# A minibinder against a DUF4142 domain-containing protein

The binder covers a largely helical surface of a DUF4142 domain-containing protein, where aromatic and aliphatic side chains lie among histidines and acidic residues. All structures and changes in binding described here come from computation, not experiment.

Target sequence: MDKDAFQRSWSRRTLMSSMMGMVISITAFGQTGSSSPPASNAHRKLSHKELKALIANAKTREDHLRLADYYRAEASRLRKEAEEHQDLATVYTKGDLYEPSKTGAAQHCKQFADFFAHGAAEADQLAAVHQKIADQMK

Starting binder, 63 residues: MSAEEISRLEAYFEALMEVLRDGPSLEAFELLEEVRDSILSYSDEEFEEWLRRFREAMARRRR

Modelled complex:
Amino acid sequence: MDKDAFQRSWSRRTLMSSMMGMVISITAFGQTGSSSPPASNAHRKLSHKELKALIANAKTREDHLRLADYYRAEASRLRKEAEEHQDLATVYTKGDLYEPSKTGAAQHCKQFADFFAHGAAEADQLAAVHQKIADQMK
Amino acid sequence: MSAEEISRLEAYFEALMEVLRDGPSLEAFELLEEVRDSILSYSDEEFEEWLRRFREAMARRRR
């Protein structure tokens, strides 16, 4: 199997479909954050380095709650990715009916959707674990 | 769940995110599927061996 050609083909199709699907529904929702919902200016997306440091050094109830919040947000993001890839797989299934030489793209998108959903379940488990640790602390 | 089990789940999650972020391979997906339901029951030696296989699979994508 030609992994490089597969990856380039997958990436181009995913990008095009994601742009089409993304345009309408997200911008209005994201703009509600401009009203400064926080005092939560301390809550921002953790970088990979920050996540590793928090995991390694988590000691307080608040540390574990932060990890739980991080993994909950990841679960939500990963579920959205799973839905998008499932929808894209449907598009490729219809495209395969018209252009059979592109076979395999729908199958690969379905596999991605499954792994995104699996990742969401793993993130939920990690969130629950850290929430439980925090709940057991005073 | 023990600290070791939590750490193992976190390492697995990170491997999964790496595959999803860096572009998939069937080989890497098969390795992830292999331990999906059993990674917590692996010995430390089994988990380290799985990580080596996973790293080799990810590296082969660049050769």

The binder's first helix runs from the target's Val129, past Leu126 and Leu78, to Phe112, Phe115 and Phe116. Its second helix also rests on Phe115. Substitutions always refer to the binder, and each variant is made from the running best and compared with it.

## E33R

The binder's Glu33, in helix 2, lies against the target's Phe115 and near the like-charged Asp114. With arginine here, predicted binding is essentially unchanged. Arg33 forms a salt bridge with Asp114 but leaves Phe115, so the two effects may cancel. The starting design remains the running best.

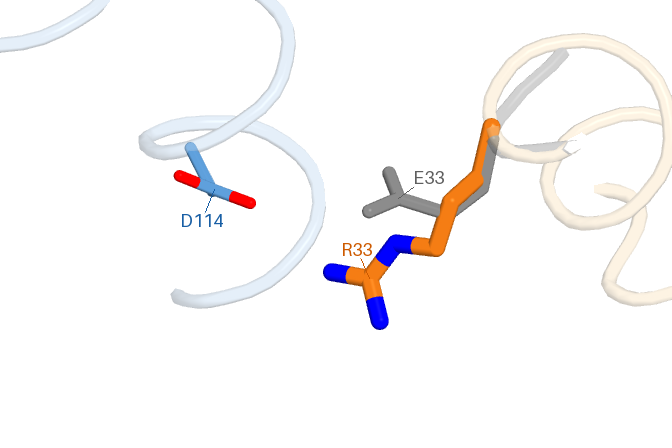
E33R beside Asp114, with the old side chain gray, the new one orange and target residues blue. Each close-up shows one of several predicted models, with close polar atoms joined by dashes; a bond that most other predictions lack is treated as absent in the text.

## E10H + F13Y + P24L + F29A

In helix 1, Glu10 touches the target's Ile55 and Leu126 and hydrogen-bonds to His130, while Phe13 sits among Tyr71, Leu78, Ala123 and Leu126. The loop's Pro24 meets the target's Trp10 and Phe112, and Phe29 in helix 2 covers Gln111, Phe112 and Phe115.

The modelled interface improves greatly, making this the running best. His10 and Tyr13 keep their predecessors' partners and add hydrogen bonds to Tyr71 and Glu74, respectively. Leu24 takes over the patch that Phe29 covered, while Ala29 retains only Phe115. Both the polar pairing and the repacking could contribute, but their shares cannot be separated.

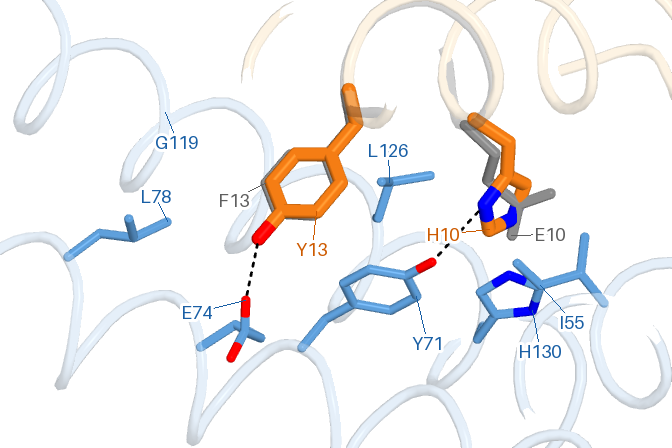
F13Y and E10H among the target's Ile55, Tyr71, Glu74, Leu78, Leu126 and His130.

## L20V + E45N + L51S

The binder's Leu20 nestles against the target's Phe112, Phe115 and Phe116, whereas Glu45 and Leu51, in helix 3, have no lasting contact with the target. A large loss is predicted. The shorter Val20 misses Phe112, and Asn45 and Ser51 still find no partner. Poorer packing at position 20 may be responsible, as may the loss of a leucine that supports the binder's fold.

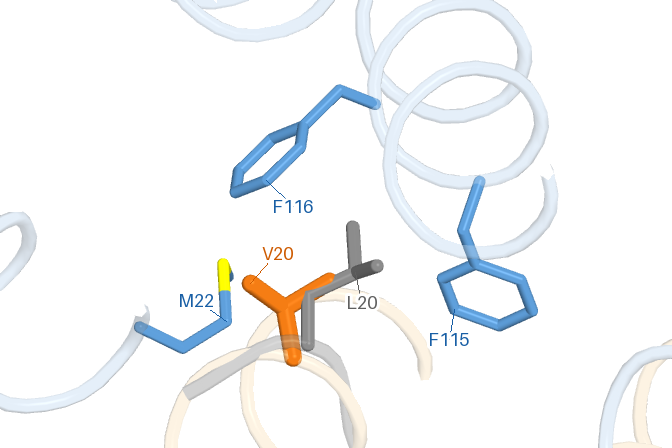
L20V near the target's Phe115 and Phe116.

## R8K

Arg8, in helix 1, makes no steady contact with the target. Lysine in its place is predicted to boost binding and is carried forward. Lys8 has no steady partner either, and although the pose shifts, the contacts do not explain the gain.

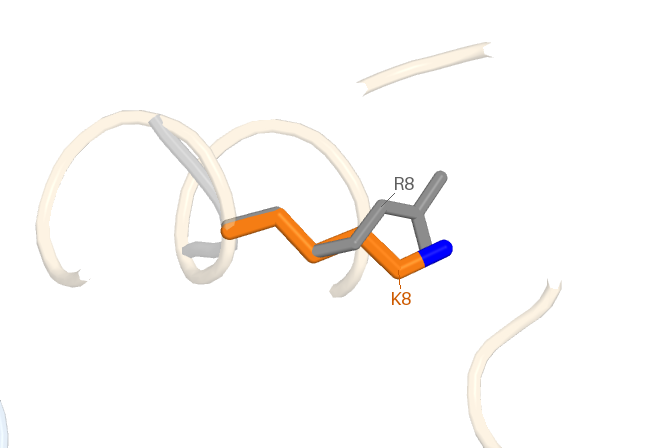
R8K, with no target residue close enough to be drawn.

## E14L

The binder's Glu14 only grazes the target's Trp10. Leucine leaves the modelled interface about as good as before and is not retained. Leu14 brushes the target's His48, Leu51 and Ile55, probably too lightly for its hydrophobic surface to count.

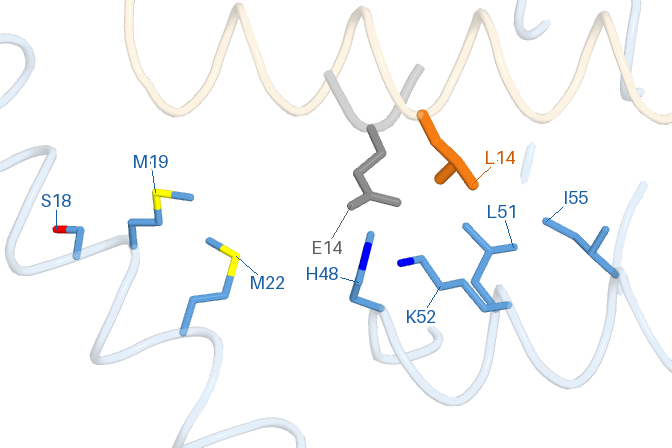
E14L near the target's His48, Leu51, Lys52 and Ile55.

## S7A

Ser7, in helix 1, makes glancing contact with the target's Arg12. Alanine brings no appreciable change in predicted binding, so the running best stands. Ala7 has no steady partner, which suggests that the serine hydroxyl contributes little.

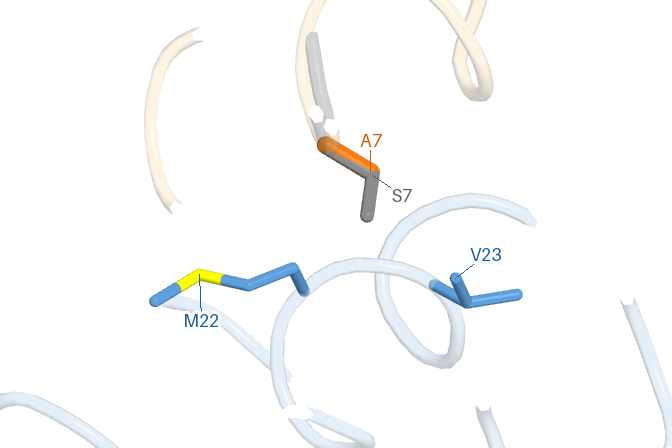
S7A near the target's Met22 and Val23.

## M1K + E14R + L20F + E33S

The binder's Met1 rests on the target's Val129, Glu14 skims Trp10, Leu20 fits against the phenylalanine cluster, and Glu33 lies on Phe115. The modelled interface deteriorates sharply. The complex cannot be placed with confidence, so no new contacts can be assigned. Phe20 might crowd the cluster, but the other substitutions could equally be involved.

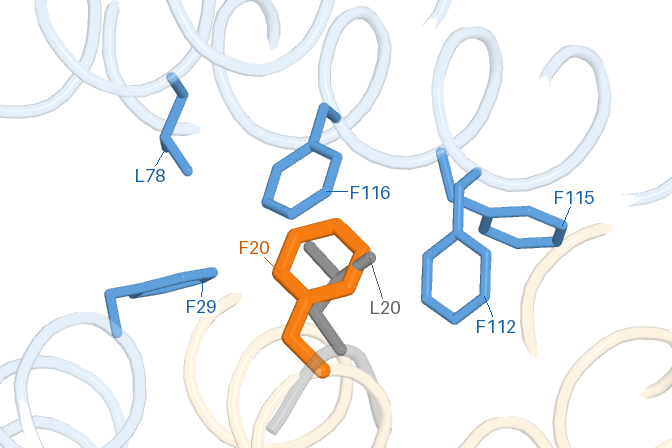
L20F, laid onto the earlier design's pose, near the target's Leu78, Phe112, Phe115 and Phe116.

## E4S + S7A + R55N

Glu4 in helix 1 and Arg55 in helix 3 lack steady target contacts, and Ser7 just reaches the target's Arg12. The result is a predicted gain, and all three substitutions join the running best. Ala7 now packs against the target's Trp10, Ser4 lightly touches Ser9, and Asn55 has no partner. A methyl group suits an indole ring, but S7A alone was neutral, so the gain appears to need at least one of its companions.

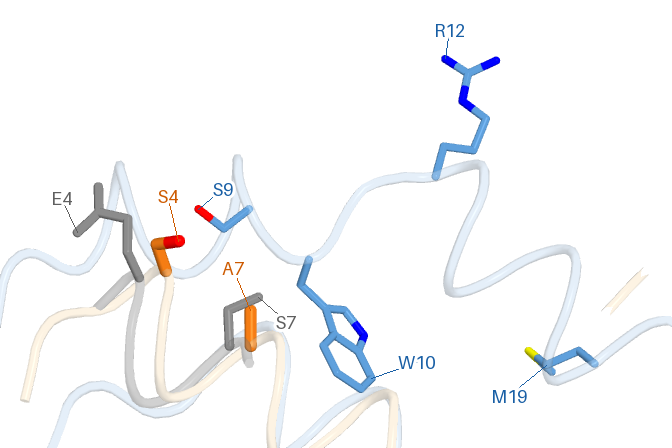
S7A and E4S near the target's Ser9, Trp10 and Arg12.

## I6A + L9I + L16K + I39R

Along helix 1, Ile6 contacts the target's Phe6 and Val129, Leu9 meets Gln125, and Leu16 lies over Phe115, His118 and Gly119. The loop residue Ile39 grazes Glu122. Together, the substitutions are predicted to diminish binding severely.

Ala6 loses its partners, Ile9 moves to Leu126, and Arg39 remains peripheral. Lys16 trades its hydrophobic seat for a salt bridge with Glu122, and the binder's Tyr12 lets go of His118. The new ion pair probably cannot repay so much lost packing.

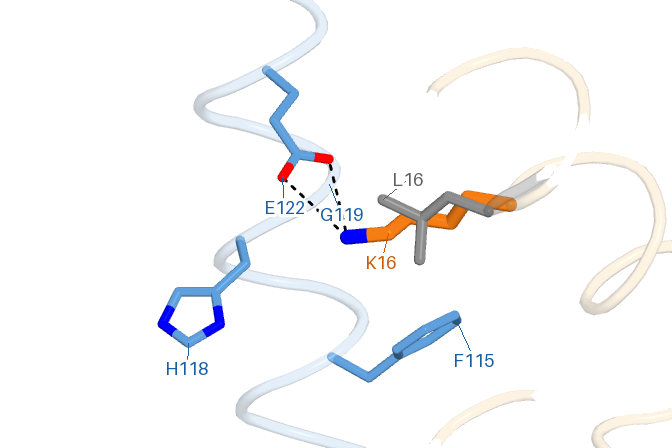
L16K with the target's Phe115, His118, Gly119 and Glu122.

## S4G + Y12F + L20A + L24A

The binder's Ser4 brushes the target's Ser9, while Tyr12 packs against His118 and Glu122 and hydrogen-bonds to His118. Leu20 and Leu24 share the phenylalanine cluster. Predicted binding falls steeply, and the binder adopts a different pose. Phe12 keeps only Glu122, Ala20 loses Phe112, and Gly4 and Ala24 touch nothing steadily. Weakening two anchoring regions at once is a plausible cause.

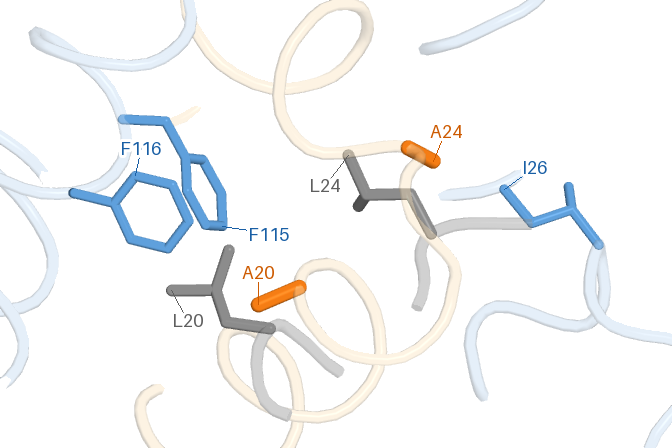
L20A and L24A near the target's Phe115 and Phe116.

## L51N

The binder's Leu51, in helix 3, has no persistent contact with the target. Asparagine here produces a large predicted loss. Asn51 likewise has no partner, so the effect is presumably indirect: the leucine may help hold the binder's helices in register. This could also account for some of the earlier loss involving L51S.

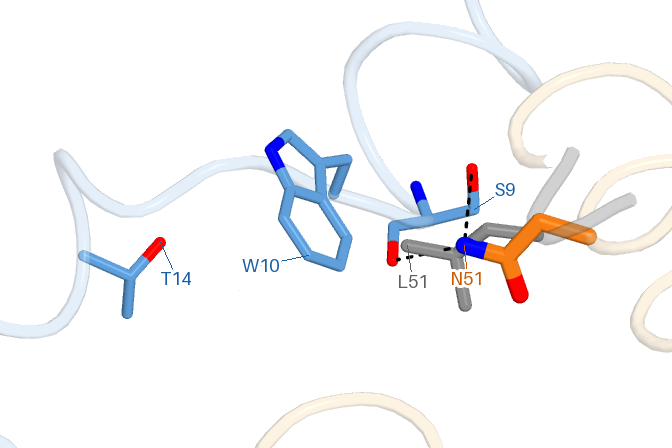
L51N near the target's Ser9, Trp10 and Thr14.

## A3E + E14L + E33R

The binder's Ala3 tucks against the target's Ala5 and Phe6, Glu14 now skims His48, Leu51 and Lys52, and Glu33 rests on Phe115. The modelled interface deteriorates. Neither Glu3 nor Leu14 holds a partner, while Arg33 lies on Phe115 and His118. Elsewhere, some contacts form, but the binder's Tyr12, Leu16 and Leu24 each lose packing. Because E14L and E33R were individually neutral in earlier backgrounds, suspicion falls on putting a charge into the snug site at position 3, though A3E is not isolated.

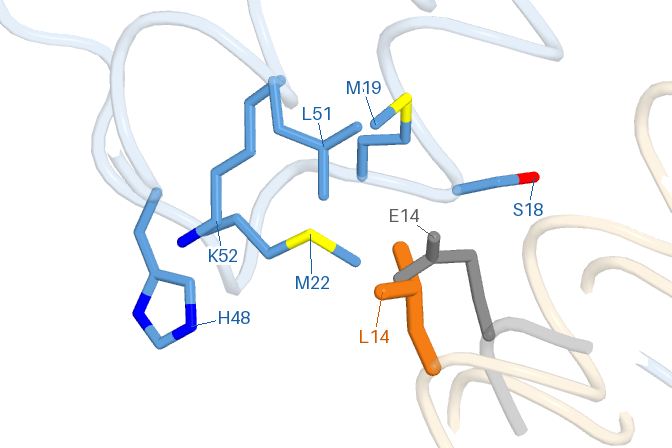
E14L near the target's His48, Leu51 and Lys52.

## M1L + S4A + Y12R + L51I

The binder's Met1 contacts the target's Val129, Ser4 grazes Ser9, and Tyr12 engages His118 and Glu122, while its Leu51 has no steady partner. This combination is predicted to diminish binding greatly, and the pose changes. Leu1 keeps Val129, and Ala4 and Ile51 make no lasting contact. Arg12 of the binder gains a salt bridge to Glu122 and a hydrogen bond to Gln125 but abandons His118. That departure may be costly, as may the altered shape at position 51.

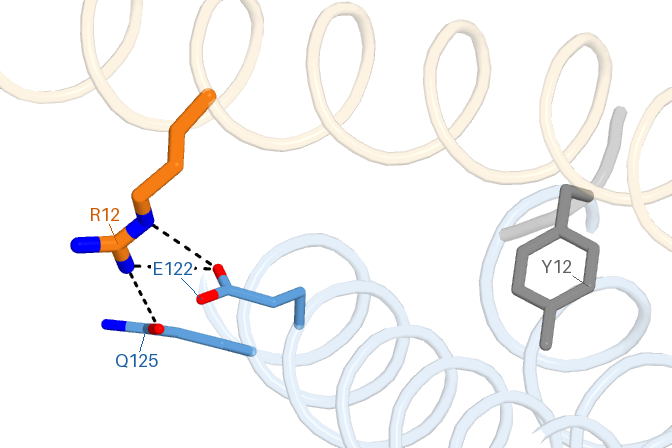
Y12R with the target's Glu122 and Gln125.

## E14L + L24M + L40F

The binder's Leu24 covers the target's Gln111, Phe112 and Phe115. Glu14 lightly touches His48, Leu51 and Lys52, and the loop's Leu40 just reaches Gln125. A loss is predicted. Leu14 packs against Lys52, Met24 keeps the leucine's partners, and Phe40 stays marginal. The binder's Leu16 slips off Gly119, but the contacts offer no clear explanation.

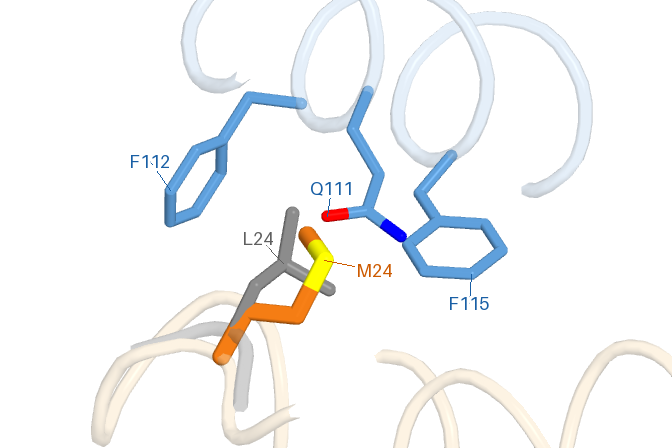
L24M against the target's Gln111, Phe112 and Phe115.

## A3I + A11F + L24M + N55H

The binder's Ala3 sits against the target's Ala5 and Phe6, Ala11 brushes Trp10, Leu24 covers Gln111, Phe112 and Phe115, and Asn55 has no partner. Here the modelled interface deteriorates. Ile3 loses the alanine's contacts, Phe11 only grazes the target's Met19, Met24 preserves its neighbors, and His55 remains unengaged. Position 3 may have little room, or flexible methionine may fit less well than leucine at position 24.

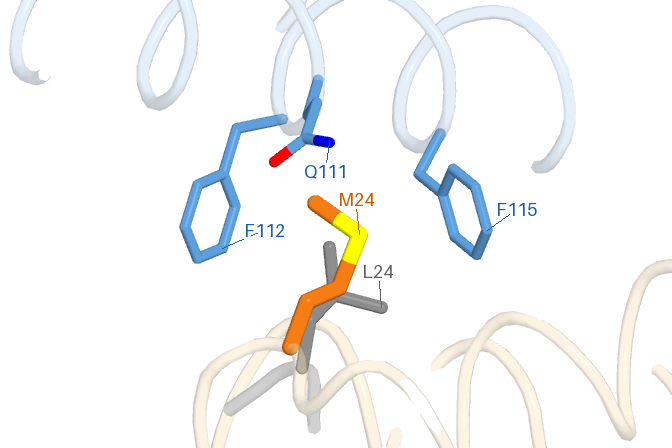
L24M beside the target's Gln111, Phe112 and Phe115.

## Y12N

The binder's Tyr12 lies against the target's His118 and Glu122 and hydrogen-bonds to His118. Asparagine alone is enough to cause a large predicted loss and a different pose. Asn12 hydrogen-bonds to Glu122, but the packing and the link to His118 disappear. Phenylalanine and arginine also lost His118, suggesting that this site needs both tyrosine's ring and its hydroxyl.

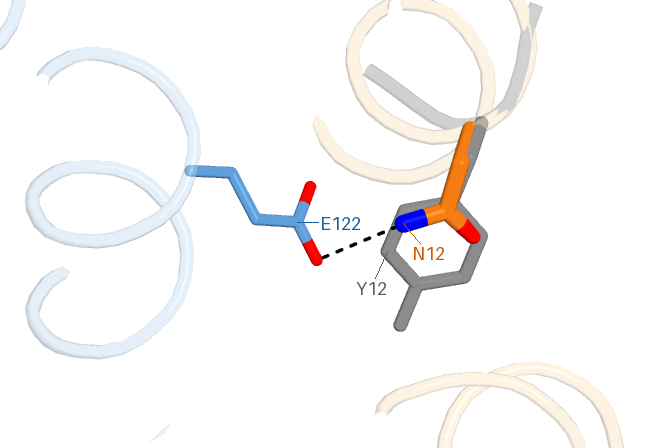
Y12N beside the target's Glu122.

## The resulting design

The best design overall carries E4S + S7A + R8K + E10H + F13Y + P24L + F29A + R55N. Its interface is modelled with confidence, and its predicted binding is far better than that of the starting design.

Final sequence: MSASEIAKLHAYYEALMEVLRDGLSLEAAELLEEVRDSILSYSDEEFEEWLRRFNEAMARRRR

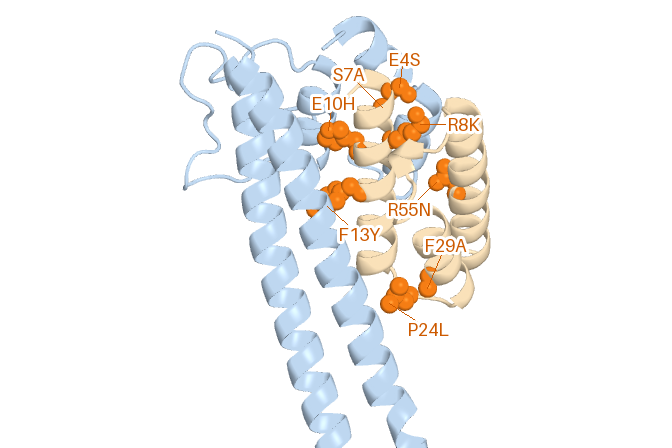
The whole complex, with the target pale blue, the binder pale orange and side chains that differ from the start as orange spheres.

## What this target wants

The predictions favor a helix that combines hydrophobic packing with well-placed hydrogen bonds. Tyrosine at binder position 12, paired with the target's His118, has the most direct support. His10 and Tyr13, introduced within a group of substitutions, cover Leu126 while bonding to Tyr71, His130 and Glu74.

Leucines at binder positions 16, 20 and 24 suit the surface around the target's Phe112, Phe115 and Phe116, with alanine at 29 alongside. Near the binder's N-terminus, Ala3, Ile6 and Ala7 supply compact nonpolar contacts with the target's Phe6, Val129 and Trp10. The models also favor lysine over arginine at position 8 and leucine at 51, although neither steadily touches the target.

The predictions argue against shrinking the hydrophobic anchors, enlarging Ala3, or trading packing for salt bridges with the target's Glu122, though these lessons come from combined substitutions. Making binder position 51 polar is disfavored even on its own, while leucine at 14 and arginine at 33 offer no predicted advantage.